# Substitutions in a minibinder directed at a MalK-like OB fold domain

The starting design was an 89-residue minibinder that lay against a MalK-like OB fold domain-containing protein from Atribacteria.

Target sequence: MNFIEGVLWDTSQGKLQVGHLQLEFNTSKNGGKDHKEVILGIRPENIEVSVSPKQGFFEAQSDFIEPIGNRIIIHLVAMKLKMKAKIEKIKEINKGSKVWVKFPSDRILLFDPKNGDKIFP

Starting binder sequence: SEEERENIRLLRRYAENLEAAEGDPDHAEMLKYAAATPLRGIFENFVAPRDPELYEAVLAFVGAPEVDKELKRRLLRRLRAFLRRVEGQ

Co-folded model of the target and the binder:
Amino acid sequence: MNFIEGVLWDTSQGKLQVGHLQLEFNTSKNGGKDHKEVILGIRPENIEVSVSPKQGFFEAQSDFIEPIGNRIIIHLVAMKLKMKAKIEKIKEINKGSKVWVKFPSDRILLFDPKNGDKIFP
Amino acid sequence: SEEERENIRLLRRYAENLEAAEGDPDHAEMLKYAAATPLRGIFENFVAPRDPELYEAVLAFVGAPEVDKELKRRLLRRLRAFLRRVEGQ
């Protein structure tokens, strides 16, 4: 699983601030006026990857590709953060490729960095 | 001291989370991550000098390639014993 620290959850606007990016995060738990520091968790197989820009996707760069049978693990860099995505082979993605990435809201996990509480889902 | 009470409070909550993570592999994986990252200092500086065997259980849990359910249960058991001793003083 990928873990990203220093994430701010803006519950009033339903957004997650990850580095300099604001990601849409629409859930039933949004509301109020709080910003909450959380750890974001997401499994590599749940990260969506596109070879072209798409609405709701953020830019990343492939550092290297790791073949695993009929799938690949893409080692991604975005916002100086390293993460892994596990996807079916896409022949357009090579070392150094620019790609576009989405964290689907229903696949995001949020945790309290101070005590390990599961905040979401 | 206030620092010791806060450390005990955080460790008690971590123990509750280890129990709550039974049957929740995502939560268990996060607790493994947290023990090596935001909570590392408490385990190294507060736990290790007071209970080296508990600290070894933390290292085993954190150091396994994946979440090991038996290592997690062993960690929880030893952590509860530690908390009973320090809270009974």
């Amino acid at each position: 699983m990928n873990f990203i620290e220093g994430v701010l959850w803006d519950t009033s606007q339903g957004k997650l601030q990850v580095g300099h990016l604001q990601l849409e995060f629409n859930t039933s738990k949004n509301g109020g006026k709080d910003h909450k520091e959380v750890i974001l968790g997401i499994r590599p197989e749940n990260i969506e990857v596109s070879v072209s820009p798409k609405q709701g996707f953020f830019e990343a760069q492939s550092d290297f590709i790791e073949p695993i049978g009929n799938r690949i693990i893409i080692h991604l860099v975005a916002m100086k953060l390293k993460m892994k995505a596990k996807i079916e082979k896409i022949k357009e993605i090579n070392k150094g490729s620019k790609v576009w990435v989405k964290f689907p809201s229903d696949r995001i996990l949020l945790f309290d960095p101070k005590n390990g509480d599961k905040i979401f889902p | 001291s206030e620092e010791e009470r806060e450390n005990i409070r955080l460790l008690r909550r971590y123990a509750e989370n280890l129990e709550a993570a039974e049957g929740d592999p995502d939560h268990a994986e996060m607790l493994k991550y947290a023990a090596a990252t935001p909570l590392r200092g408490i385990f190294e500086n507060f736990v290790a000098p007071r209970d080296p065997e508990l600290y070894e259980a933390v290292l085993a849990f954190v150091g396994a390639p994946e979440v090991d359910k038996e290592l997690k249960r062993r960690l929880l058991r030893r952590l509860r014993a530690f908390l009973r001793r320090v809270e009974g003083q």

Helix 2 of the binder supplied most of the interface. Its H27, M30 and L31 covered a patch formed by the target's strand residues F3 and F111 and loop residue G116. On one side, binder D26 and E29 formed salt bridges with target R43. On the other, binder Y33 reached target E5 and I39, and binder P38 rested on target P113. From helix 1, binder L10, R13 and N17 met the target loop at K114, N115 and D117, while D24, in the loop between the helices, paired with target K118.

All structures and outcomes here were computed, and none came from an assay. Each mutant was compared with the parent sequence, meaning the best design at that point.

1. With H27F, M30I and L31G together in helix 2, the binder's predicted engagement with the target was severely impaired. In the parent sequence, H27 hydrogen-bonded to the backbone of target G116, M30 lay against target F3, F111 and G116, and L31 also touched that glycine. Phenylalanine cannot make such a hydrogen bond, isoleucine branches close to the backbone, and glycine tends to destabilize helices. Any of these could have mattered, but the mutant could not be placed reliably on the target, and it was discarded.

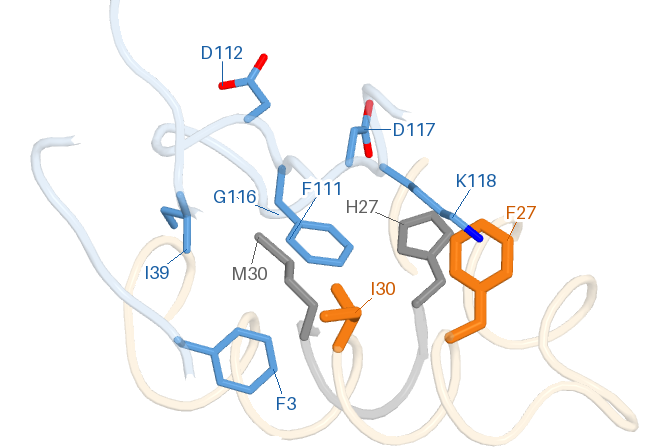
M30I and H27F near target F3, F111, G116 and K118, with old side chains in gray, new ones in orange and target residues in blue. Here and below, any dashes link polar atoms that lie close in one sampled model; a bond that most other predictions lack is treated as absent in the text.

2. Y33I, in helix 2, was set against the parent sequence, and the predicted advantage went to the parent. Tyrosine had spanned target F3, E5 and I39 and hydrogen-bonded to E5. Isoleucine, shorter and without a polar tip, reached only F3. The salt bridge from binder E29 to target R43 also disappeared, and a new contact between binder N17 and target D117 apparently did not make up for the losses.

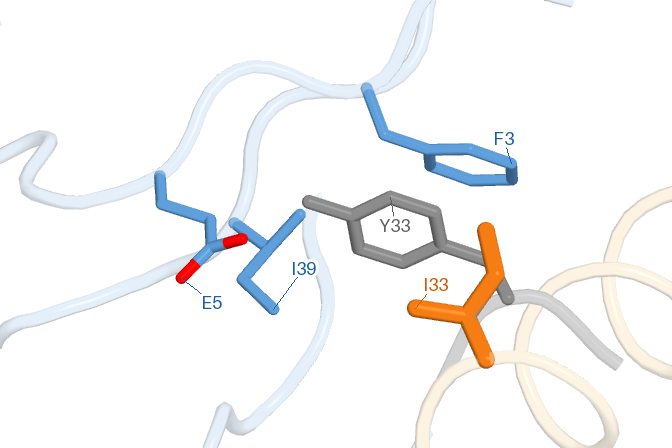
Y33I beside target F3, E5 and I39.

3. When H27Y was introduced into the parent sequence, modelled binding was weakened. Tyrosine still lay against target F111 and K118 and also touched D117, but its hydrogen bond went to the backbone of K118 instead of G116. Binder R13 and N17 lost contacts with target N115, and binder L31 parted from target G116. The longer side chain may have disturbed the fit along this target loop.

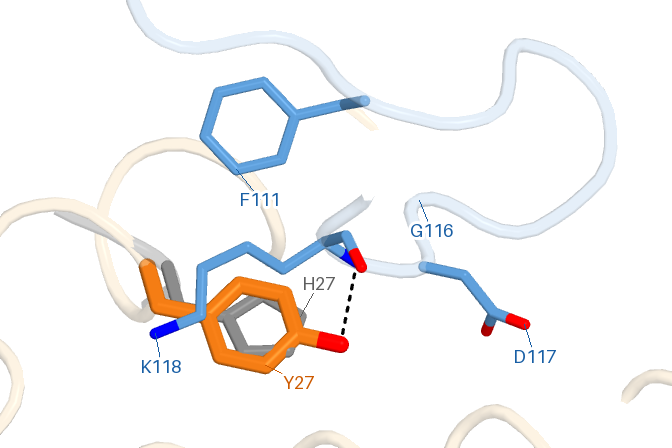
H27Y beside target F111, G116, D117 and K118.

4. In this binder, H27V greatly reduced predicted binding. Valine retained contact with target K118 but neither reached target F111 nor hydrogen-bonded to the G116 backbone. Taken with the tyrosine mutant, this suggested that the site favored a ring against F111 together with a polar group at the distance that histidine provided.

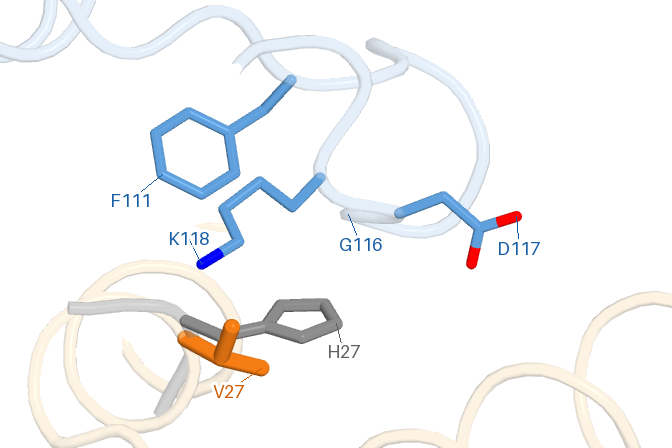
H27V with target F111, G116, D117 and K118.

5. The Y33V mutant was expected to bind less avidly than the parent sequence. Like isoleucine, valine kept only the contact with target F3, giving up E5 and I39, and binder E29 again lost its salt bridge to target R43. Both branched aliphatic residues seemed too short to replace tyrosine, and neither could offer a hydrogen bond to the target's glutamate.

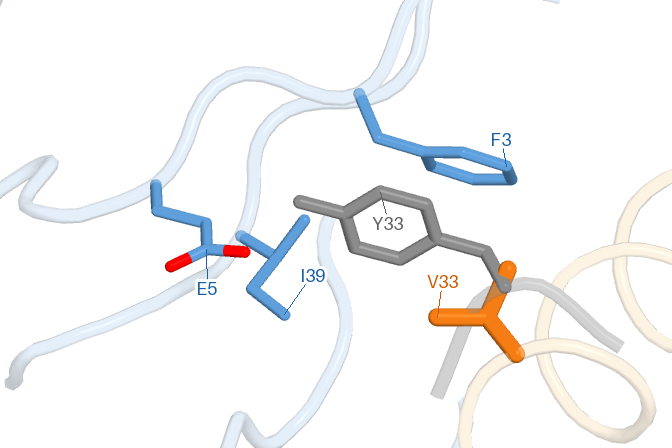
Y33V near target F3, E5 and I39.

6. When the binder took on P38V, farther along helix 2, its computed engagement with the target was preserved. Valine rested on target P113 as proline had, a reasonable exchange between small nonpolar side chains. Binder Y33 lost its packing against target E5 and I39 but kept its hydrogen bond to E5. With no clear gain, the substitution was not carried forward.

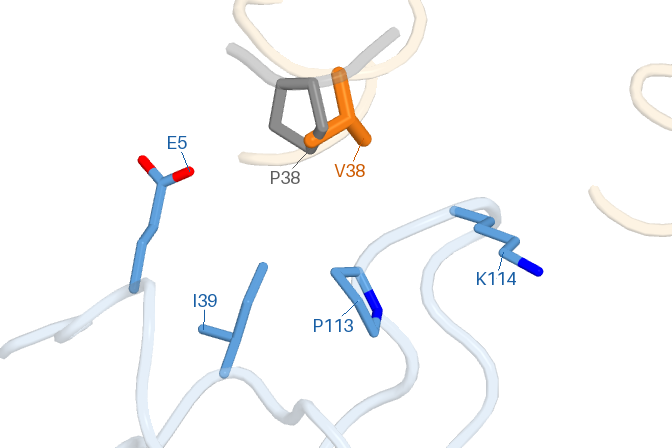
P38V among target E5, I39, P113 and K114.

7. The combination of N17Y in helix 1 with D26W and E29V in helix 2 was compared with the parent sequence, and the parent held a large predicted advantage. Binder N17 had hydrogen-bonded to target D117 and the N115 backbone, while binder D26 and E29 had paired with target R43. No dependable bound arrangement emerged for the mutant. Removing the acidic partners of the arginine was a plausible cause, although it could not be separated from the added bulk or the loss of asparagine.

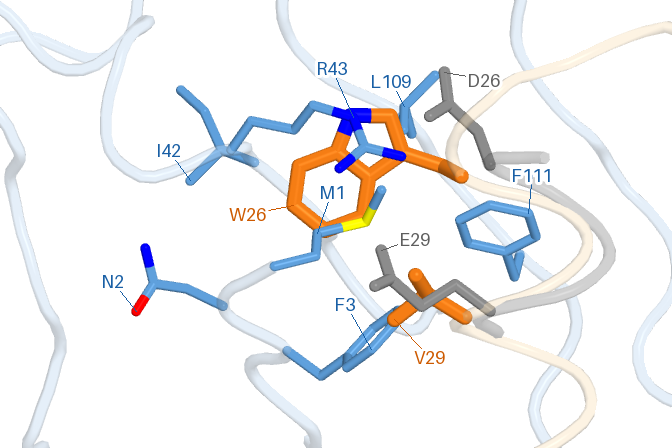
D26W and E29V near target M1, F3, R43 and L109, with the mutant laid onto the parent's pose.

8. When D26W, L31F and Y33H were introduced together into helix 2, predicted binding was greatly weakened. The original residues had supplied a salt bridge to target R43, a contact with target G116 and a hydrogen bond to target E5, respectively. The mutant's position on the target was too uncertain for new contacts to be assigned. Lost charge, crowding by the larger rings and shorter reach at binder position 33 all remained possible explanations.

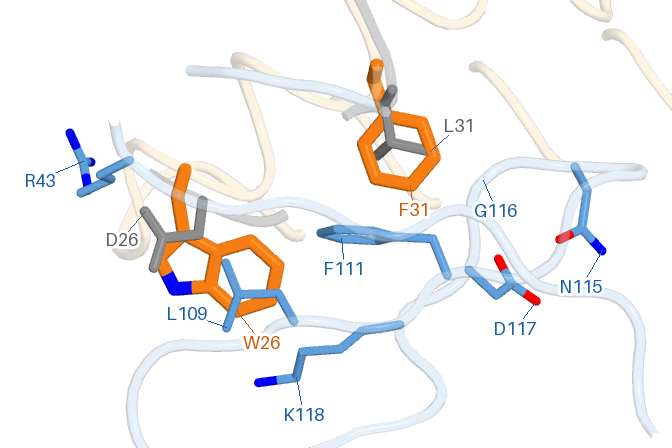
D26W and L31F near target R43, L109, F111 and G116.

9. In this binder, L10I in helix 1 with L31E and Y33P in helix 2 sharply reduced computed binding. Binder L10 had touched target K114, L31 had touched target G116, and Y33 had covered target F3, E5 and I39. The mutant gave no trustworthy complex. Proline could have distorted the main binding helix, and glutamate put a charge where a nonpolar contact had been, but no single substitution could be blamed.

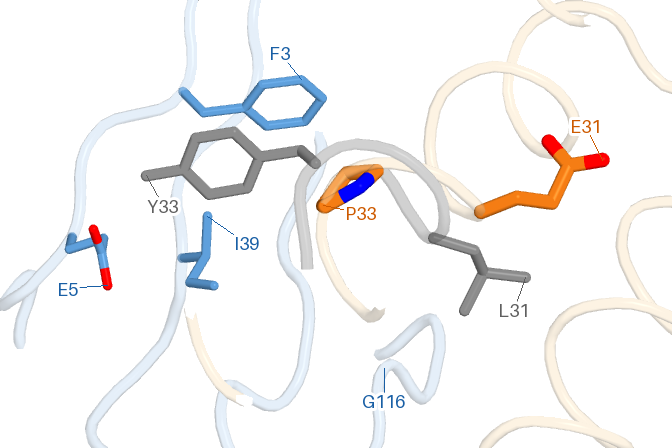
Y33P and L31E near target F3, E5, I39 and G116, with the mutant superimposed on the parent's pose.

10. The Y33R mutant was predicted to bind about as well as the parent sequence. Arginine kept the contact with target F3 and replaced the hydrogen bond to target E5 with a salt bridge, though it missed I39. Elsewhere, binder R13 and N17 lost contacts with target N115, N17 settled against target D117, and binder P38 shifted from target P113 to K114. In light of the isoleucine and valine mutants, reaching E5 with a polar group appeared to matter more than having a ring. Tyrosine was retained.

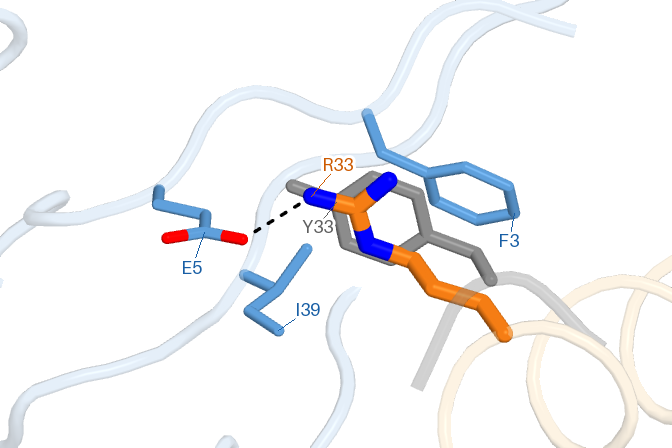
Y33R alongside target F3, E5 and I39.

11. With L10F in helix 1, the binder's expected engagement with the target was maintained. Leucine had lain against target K114, whereas phenylalanine only grazed K114 and N115. Loosening this contact had little effect, which suggested that it contributed little. The parent sequence stayed as it was.

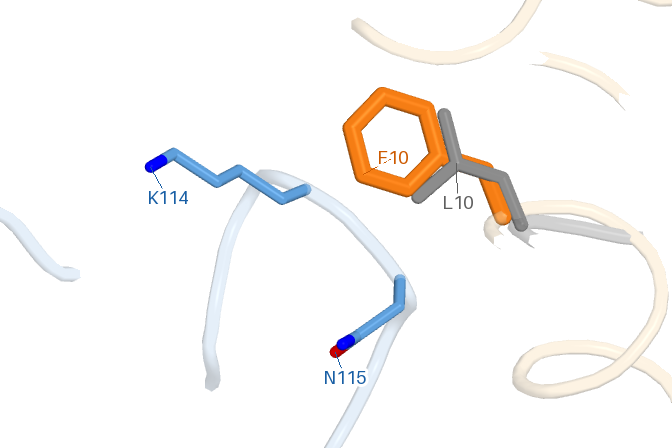
L10F beside target K114 and N115.

12. The mutant carrying L10E, P25F and E29D was set against the parent sequence, and the prediction was a tie. Binder E10 gave up the contact with target K114 and merely brushed N115, while position 25, early in helix 2, made only glancing contact with target R43 as either residue. Binder D29 no longer reached target M1 but kept F3 and the salt bridge to R43, so conserving the charge may have sufficed. Binder N17 and P38 gained contacts with target D117 and K114, respectively. None of the substitutions was kept.

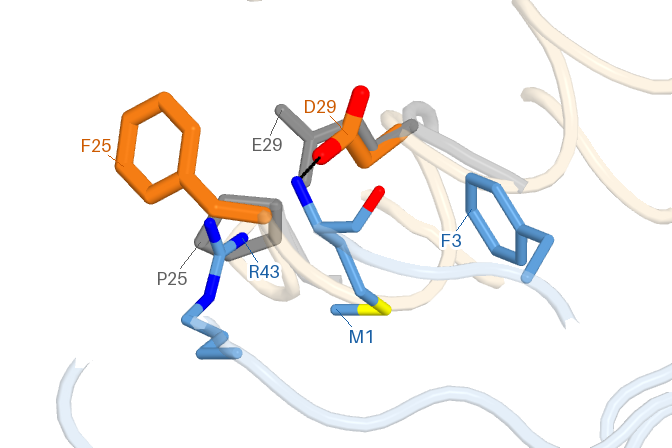
E29D and P25F near target M1, F3 and R43.

13. When M30E was introduced into helix 2 of the parent sequence, modelled binding was severely weakened. Methionine had occupied the nonpolar patch formed by target F3, F111 and G116, and the mutant had no well-defined placement. The likely reason was the cost of stripping water from a carboxylate to bury it against aromatic rings.

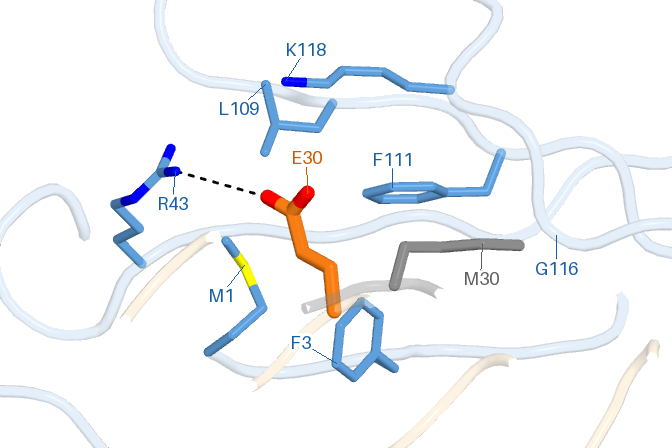
M30E among target F3, R43, F111 and G116.

14. In this binder, L10A, D26V and E29F together greatly reduced expected binding. Binder A10 made no lasting contact with the target. V26 still touched target L109, though no longer M1, and F29 still touched target M1 and F3, but neither could form a salt bridge with target R43. Since binder position 10 had tolerated other changes, the missing charges were the likelier cause, although neither was removed alone.

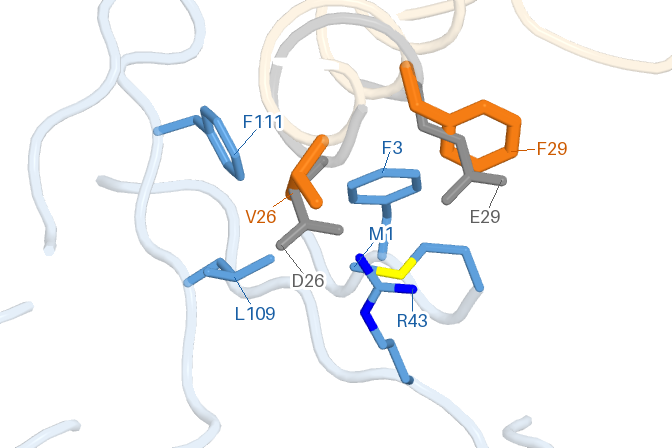
D26V and E29F beside target M1, F3, R43 and L109.

15. The M30A mutant was predicted to bind more avidly than the parent sequence. Alanine kept the contacts with target F3 and F111 and lost the one with G116, so the contacts alone did not explain the gain. A methyl group may have fitted more easily against the aromatic rings, and alanine also favors a helix and has no flexible side chain to immobilize on binding. This mutant became the parent sequence.

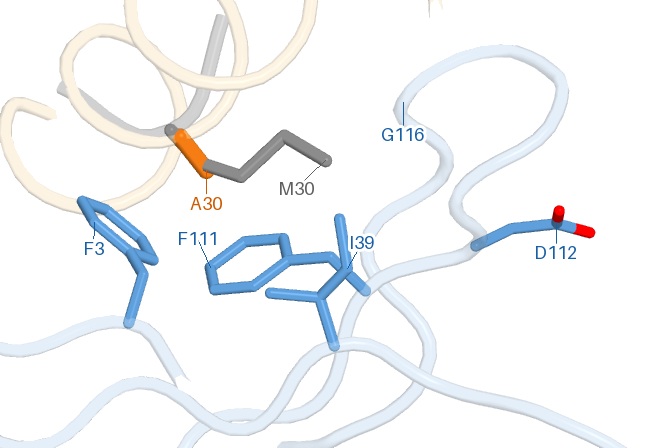
M30A near target F3, F111 and G116.

16. When the binder, now carrying A30, took on P38H, its predicted engagement was essentially unchanged. Histidine kept proline's contact with target P113, extended to target E5 and I39, and hydrogen-bonded to E5. Binder N17 and Y33 gained contacts with target G116 and F111, but binder L10, D26 and H27 lost theirs with target K114, L109 and F111, respectively. The gains and losses may have cancelled, and the mutant did not replace the parent.

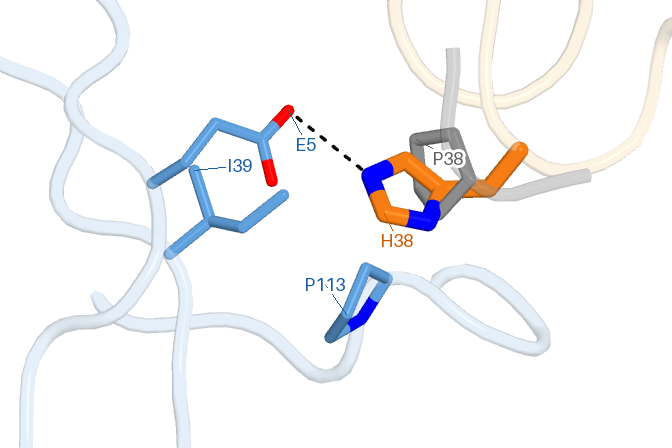
P38H beside target E5, I39 and P113.

17. A34V and P38H in helix 2, with A64P in a loop, were compared with the parent sequence, and the predicted advantage went to the mutant. Binder A34 had made no persistent contact, whereas valine reached target G116, whose lack of a side chain allows close approach. H38 lay against target E5 and P113 and added hydrogen bonds, unavailable to proline, to E5 and the P113 backbone. Binder position 64 had no stable contact before or after. P38H alone had been neutral, so the gain presumably required at least one of the other substitutions, perhaps in concert with histidine. All three were kept.

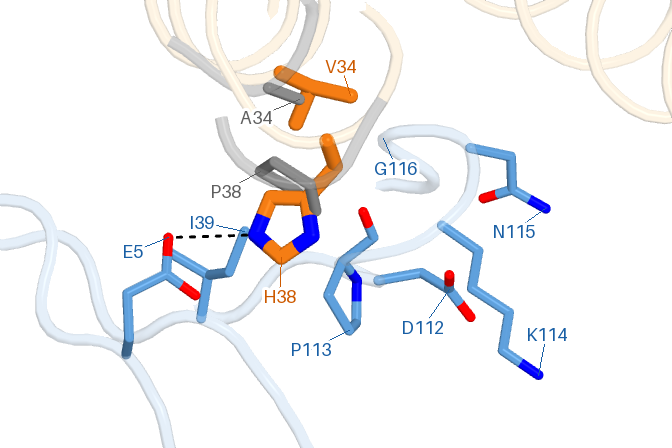
P38H and A34V near target E5, I39, P113 and G116.

The best design overall carried M30A, A34V, P38H and A64P. It was predicted to bind far better than the starting design, and its interface was modelled with confidence.

Final binder sequence: SEEERENIRLLRRYAENLEAAEGDPDHAEALKYVAATHLRGIFENFVAPRDPELYEAVLAFVGPPEVDKELKRRLLRRLRAFLRRVEGQ

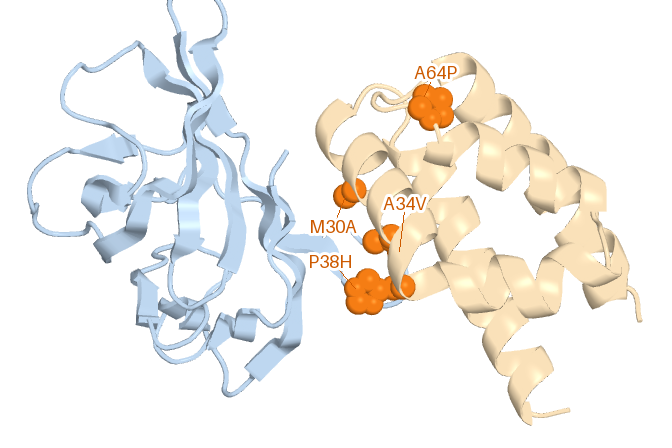
The whole final complex, with the target in pale blue, the binder in pale orange and the side chains that differ from the start as orange spheres.

The predictions favored a binder helix with a compact nonpolar center flanked by polar contacts. At binder position 30, facing target F3 and F111, alanine did better than methionine, and glutamate did far worse. Position 27 favored histidine, which touched target F111 and hydrogen-bonded to the G116 backbone, over tyrosine or valine. Acidic residues at binder positions 26 and 29 appeared to suit target R43, although that evidence came only from combined substitutions. Position 33 favored a long side chain with a polar tip, tyrosine or arginine, able to span target F3 and E5. Valine at 34 and histidine at 38, favored as part of a set with A64P, extended the interface over target G116, P113 and E5, while binder position 10 was comparatively tolerant. The changes to avoid, as predicted, were a negative charge against the aromatic patch, short branched residues at 27 or 33, and combinations that put hydrophobic residues in place of the acids facing target R43.